# Editing a nanobody against a nuclear transport factor 2 family protein

Let's begin with a lysine. It sits at the end of a helix on our target, a nuclear transport factor 2 family protein from Actinomycetes, with a phenylalanine close by on either side. It offers a partner both a charged tip for hydrogen bonds and a long hydrocarbon stem to lean on.

Here is the target: MIDIADIVDRYAEVWNEVDADRRQKAVGELWASDGHYANVTEEYRGHSRIHEAIHEAYEDFVEKGFAFTVHNHQVNHNSVRITWHMVPAGGGDVAAVGTEFIVLGPDGLIESDYQFMDVDPTR

And here is the starting nanobody: EVQLQASGGGLVQPGGSLRLSCAASGIRFSAYIMSWYRQAPGKQREVVATIALNNITQYQDSVEGRFTISRDMAKNTVYLQMNSLKPEDTAVYFCNAASLVDPRENYWGQGTQVTVSS

Computed backbone of the complex, before any changes:
Amino acid sequence: MIDIADIVDRYAEVWNEVDADRRQKAVGELWASDGHYANVTEEYRGHSRIHEAIHEAYEDFVEKGFAFTVHNHQVNHNSVRITWHMVPAGGGDVAAVGTEFIVLGPDGLIESDYQFMDVDPTR
Amino acid sequence: EVQLQASGGGLVQPGGSLRLSCAASGIRFSAYIMSWYRQAPGKQREVVATIALNNITQYQDSVEGRFTISRDMAKNTVYLQMNSLKPEDTAVYFCNAASLVDPRENYWGQGTQVTVSS
């Protein structure tokens, strides 16, 4: 019934989407209306705030020529652990690695999304 | 507190070279993506070159092959070597640091003017 692999693909796509209107629409299709996204320092609740977080990441990374890719994912009941890579959009070595821990509601919408970062790949 | 000090701008003839420097304090250079942006009068600010972890670099198409971004870890300084300068490179150049852990941590240096004209 719920296609987790499709959710993971669409999740990754929103972080790479350059068009602000398509990003906003995708956030509304992926997250529950009261869902959240949390990175290391901030929590964003609701669609508008979550779109702000994705827009910030777009400006800091995607606009500069990087892309986010799914390395793998693992499912445990209604939770999903995604390992993602940030790479040059034209190909090349991994520039950052992180993990998302996602909890889905019964309707397949994201209720919780916690990000974890590997911030010291060389030191 | 984070400070970025950009310098090295000036007036140069077409075909000439300049080297911009951006000295950073208050951050560990290795935890940030460092970029050079430029803004010409009446235009929006645009990214020119970026250096990320493991010296991974990205360039705007119009400057690739002419500009080189680099860094000196001991001096906590990022450089932009600009060769074969053209009048369209005339702009105020800004250095930028973006955090890998908190995208809202985004720091800007003061601009340095580059003018390419005869």

Every structure and binding outcome you'll meet is a computed prediction, and none comes from an experiment. Residues are numbered sequentially along each chain, without an antibody numbering scheme.

Our lysine is K64, and at the outset it hydrogen-bonds to the binder's S35, Y37 and N96. The binder's CDR2 covers target F66, while CDR3 runs past target F61 and D60 to T41 and E42. We compare each mutant with the best design so far, which I'll call the reference.

1. We start with T50I, in CDR2, where the threonine rests against target F66. As long as T50I is included, the binder is predicted to fall far short of the reference. No reliable bound arrangement emerges, so we have no new contacts to inspect. Perhaps a larger, wholly nonpolar side chain fits poorly here.

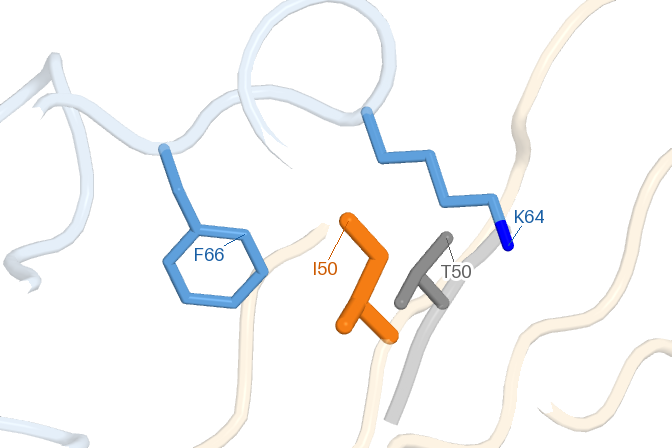
T50I is shown beside target K64 and F66, with the old side chain gray, the new one orange and target residues blue. Throughout, dashed lines are the polar contacts of just the one model drawn; a bond that most other predictions lack is treated as absent in the text.

2. Now take that same threonine on target F66 and remove its methyl group. T50S in the binder strengthens predicted binding, and this mutant becomes the reference. Serine still touches F66, and binder I33 joins it there, while binder S35 settles against target K64 and binder Y37 hydrogen-bonds to target E63. The smaller residue may let its neighbors draw closer.

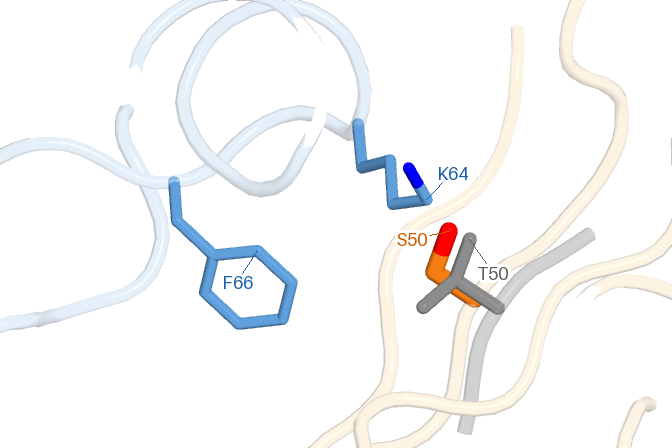
T50S is shown with target K64 and F66.

3. N106T changes a CDR3 asparagine that hydrogen-bonds to target D60. Carrying it, the nanobody is expected to be a weaker binder than the reference. Threonine only grazes D60, and binder Y37 loses its bond to target E63, although contacts appear elsewhere. Threonine is probably too short to stand in for the amide.

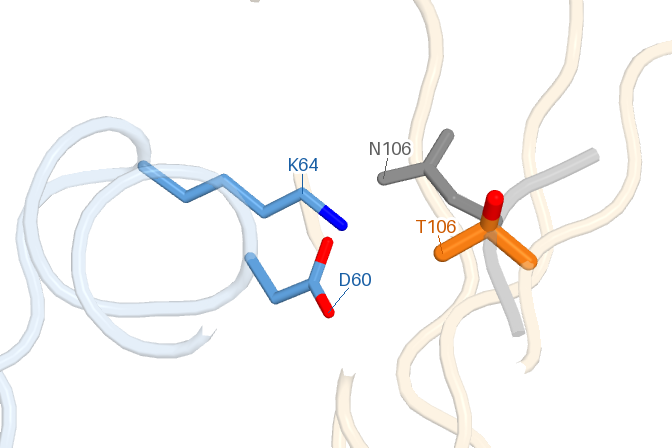
N106T is shown with target D60 and K64.

4. Over in CDR1, A31F replaces an alanine that just brushes target P121 and T122. The modelled interaction between the target and this mutant suffers badly, and the binder finds no convincing placement. There may be no room for an aromatic ring at this edge.

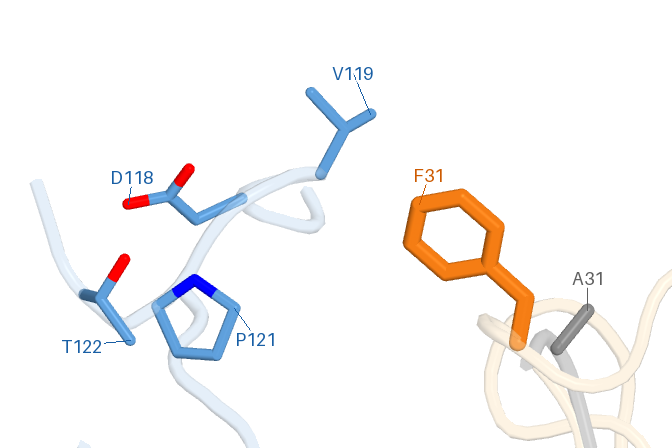
A31F is shown with target D118, V119, P121 and T122.

5. P103K alters a CDR3 proline lying against target E56 and F61. For P103K, computed binding is much lower, with no dependable structure of the complex. You might expect lysine to suit the nearby glutamate, but placing a charge beside the phenylalanine may cost more than it returns.

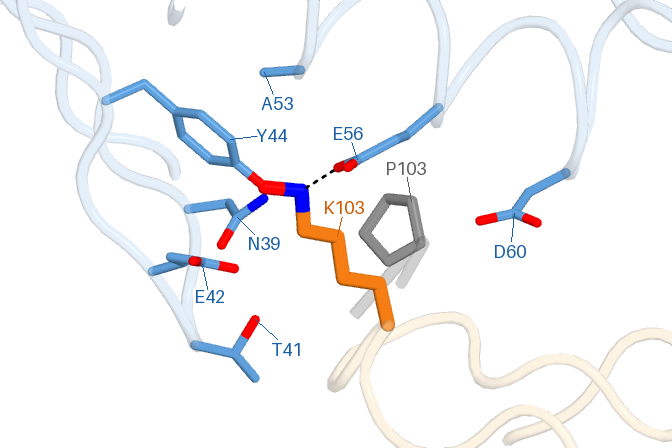
P103K is shown with target E42, Y44, A53, E56 and D60.

6. S50T/I56P restores the threonine at target F66 and replaces a CDR2 isoleucine that touches target P88, D93 and A95. Note that this pair sharply weakens predicted affinity, leaving the binding geometry uncertain. We know threonine fares less well than serine here, and proline could distort the loop, but its share isn't isolated.

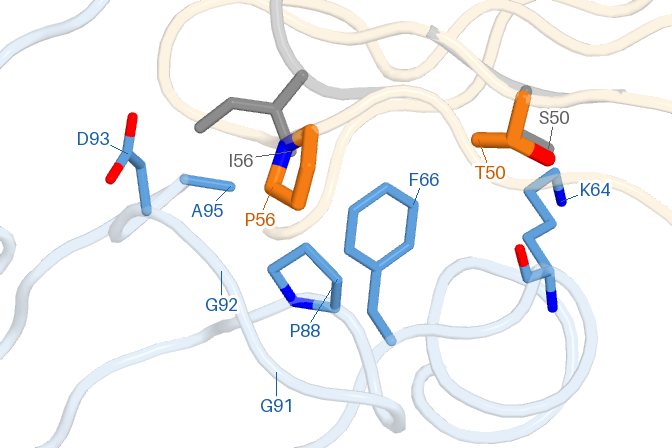
S50T/I56P is laid onto the earlier design's pose, near target F66, P88, D93 and A95.

7. Q58T shortens a CDR2 glutamine that lies along target G65 and F66. With Q58T included, the binder is predicted to outbind the reference, so we keep the edit. Threonine holds those contacts, adds target P88 and hydrogen-bonds to the backbone of target K64. A compact hydroxyl side chain seems well matched to the backbone exposed where the helix ends.

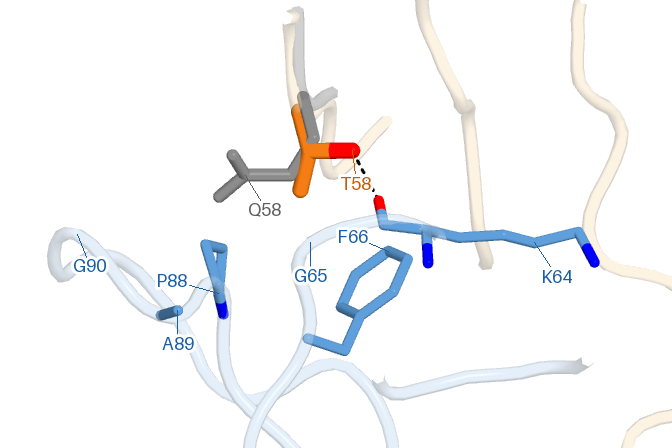
Q58T is shown with target K64, G65, F66 and P88.

8. Next comes I33G/L53I. In CDR1, I33 nestles against target F61, F66 and M86, while L53 in CDR2 hardly reaches target A95. Together these edits greatly weaken modelled binding, and no trustworthy complex results. Stripping a side chain from that hydrophobic cluster is a plausible cause, though we can't separate the two edits.

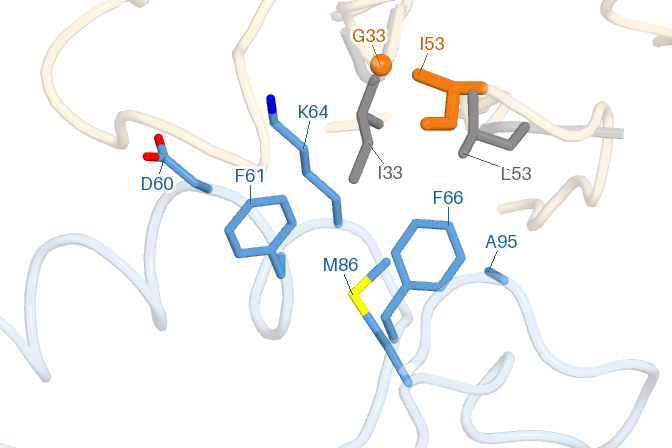
I33G/L53I is shown with target F61, F66, M86 and A95.

9. S99D/P103I changes two CDR3 residues, a serine that skims target F61 and the proline on target E56 and F61. Carrying both, the nanobody is expected to be a stronger binder, and it becomes the reference. I103 keeps the proline's partners and adds target A53, while D99 only brushes target D60 and F61. Elsewhere, binder Y37 leans on target E63, and binder S50 hydrogen-bonds to the K64 backbone. Better nonpolar coverage of the helix may help, but the credit belongs to the pair.

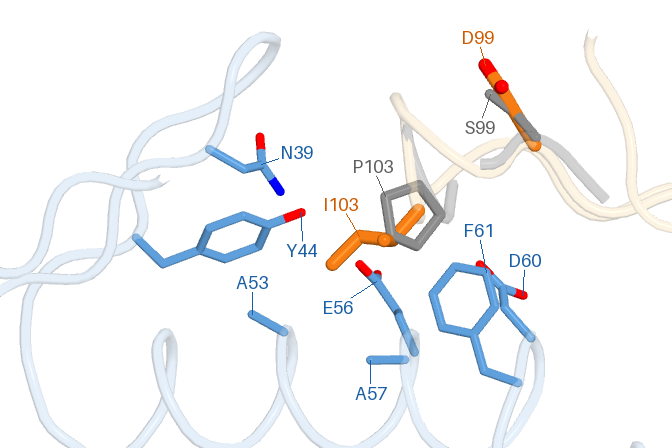
S99D/P103I is shown with target A53, E56, D60 and F61.

10. I33K takes us back to the CDR1 isoleucine, which now touches target F61 and F66. The predicted interaction suffers severely, and the mutant can't be placed with any certainty. Like the glycine-containing mutant, this suggests that the two rings need a hydrophobic partner.

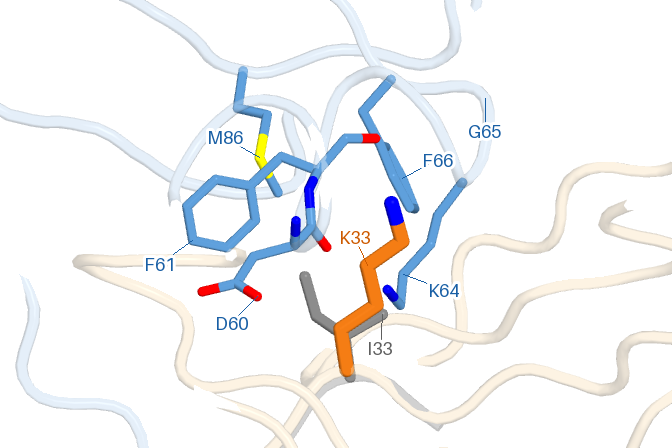
I33K is laid onto the earlier design's pose, near target F61, K64, F66 and M86.

11. L53P replaces a CDR2 leucine that by now has no lasting contact with the target. For L53P, computed binding is higher, and we carry it forward. Proline makes no lasting contact either, but its neighbors shift. Binder N54 gains target A95, and S50 takes over from A52 against target F66. Binder T58 leaves target P88 and moves its hydrogen bond from the backbone of K64 to that of G65. Proline may be steadying a useful loop shape.

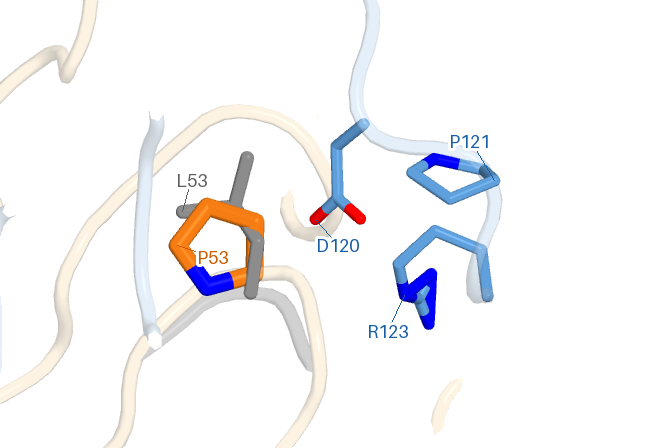
L53P is shown with target D120, P121 and R123.

12. I103W enlarges the CDR3 residue covering target A53, E56 and F61. Note that it leaves predicted affinity about where it is, so isoleucine stays. Tryptophan keeps E56 and F61 and trades A53 for the target's W15, Y37 and A57. The site apparently accepts a large nonpolar side chain without rewarding the extra bulk.

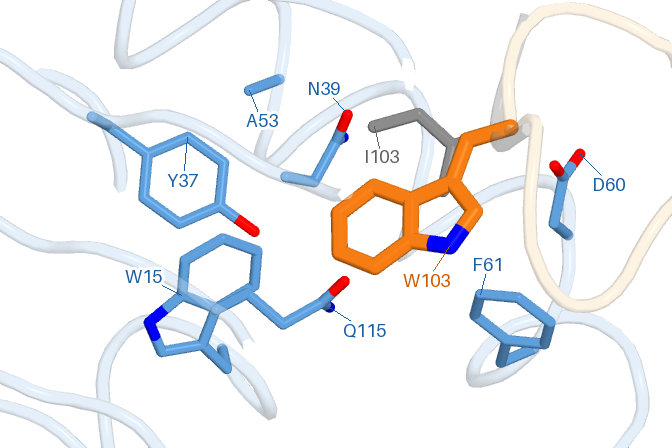
I103W is shown with target W15, Y37, A53 and F61.

13. N54D puts a charge on a CDR2 residue that hydrogen-bonds to the backbone of target V94 and touches A95. As long as N54D is included, the binder is predicted to track the reference closely, and we retain asparagine. Aspartate has no steady hold on the target, while binder A52 returns to target F66. Either that compensates, or the lost contacts matter little.

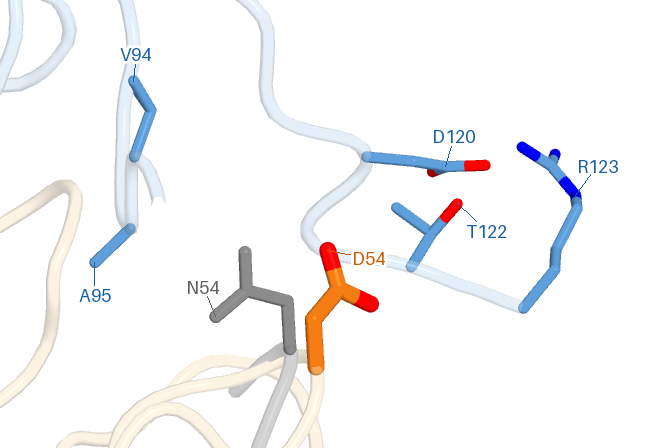
N54D is shown with target V94, A95 and D120.

14. S50D replaces the CDR2 serine that bonds to the backbone of target K64 and touches F66. This edit in the binder weakens predicted binding. Aspartate lies against both residues but lacks the hydrogen bond. Binder S35 and Y37 stop packing against the lysine, although S35 gains a hydrogen bond to it. Unlike serine, a carboxylate can't donate to a backbone carbonyl, and its size probably unsettles this tight spot.

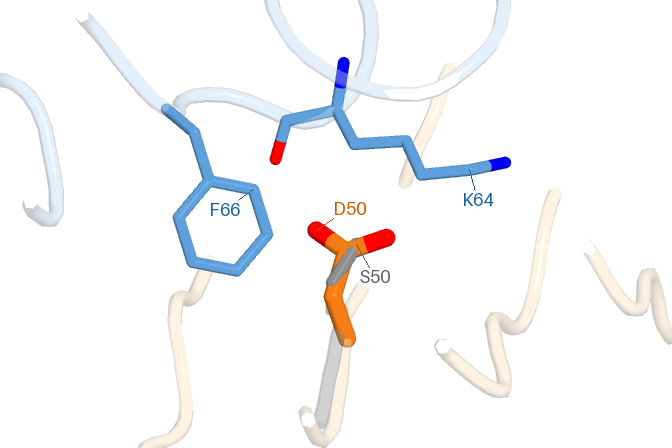
S50D is shown with target K64 and F66.

15. D102Y swaps out a CDR3 aspartate that sits against target T41 and hydrogen-bonds to it. Carrying D102Y, the nanobody is expected to be a far weaker binder than the reference. Tyrosine rests on target V40 instead. The backbone of binder I103 picks up T41, but binder N96, A98 and Y37 lose contacts with target K64, D60 and E63, respectively. The ring may be levering the binder away from the helix.

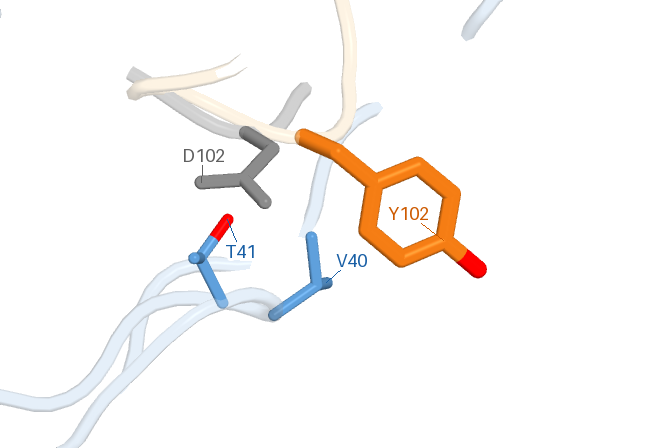
D102Y is shown with target V40 and T41.

So our best design is T50S/L53P/Q58T/S99D/P103I. It is predicted to bind far better than the starting nanobody, and its interface is modelled with confidence.

Here is its sequence: EVQLQASGGGLVQPGGSLRLSCAASGIRFSAYIMSWYRQAPGKQREVVASIAPNNITTYQDSVEGRFTISRDMAKNTVYLQMNSLKPEDTAVYFCNAADLVDIRENYWGQGTQVTVSS

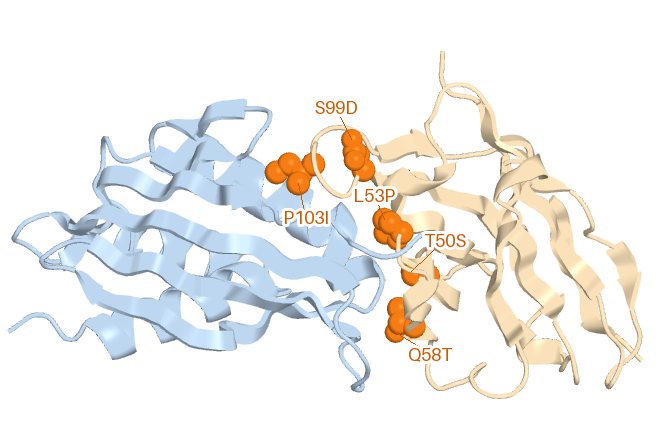
The whole final complex is shown with the target pale blue, the binder pale orange and the side chains that differ from the start as orange spheres.

What, then, does this target want? Around its K64, G65 and F66, the predictions favor small hydroxyl side chains that reach the backbone: serine at binder position 50 and threonine at 58, with binder Y37 and N96 bonding to the lysine. Over target F61 and F66 they favor hydrophobic cover, with isoleucine at binder position 33 and isoleucine or tryptophan at 103. They also favor proline at 53, probably for loop shape, and keeping binder D102 and N106 paired with target T41 and D60. Binder R104 forms a salt bridge with target E42, though no edit tests it.

The predictions argue against lysine at binder positions 33 and 103, anything larger than serine at 50, a shorter side chain at 106, and aromatic bulk at 31 or 102.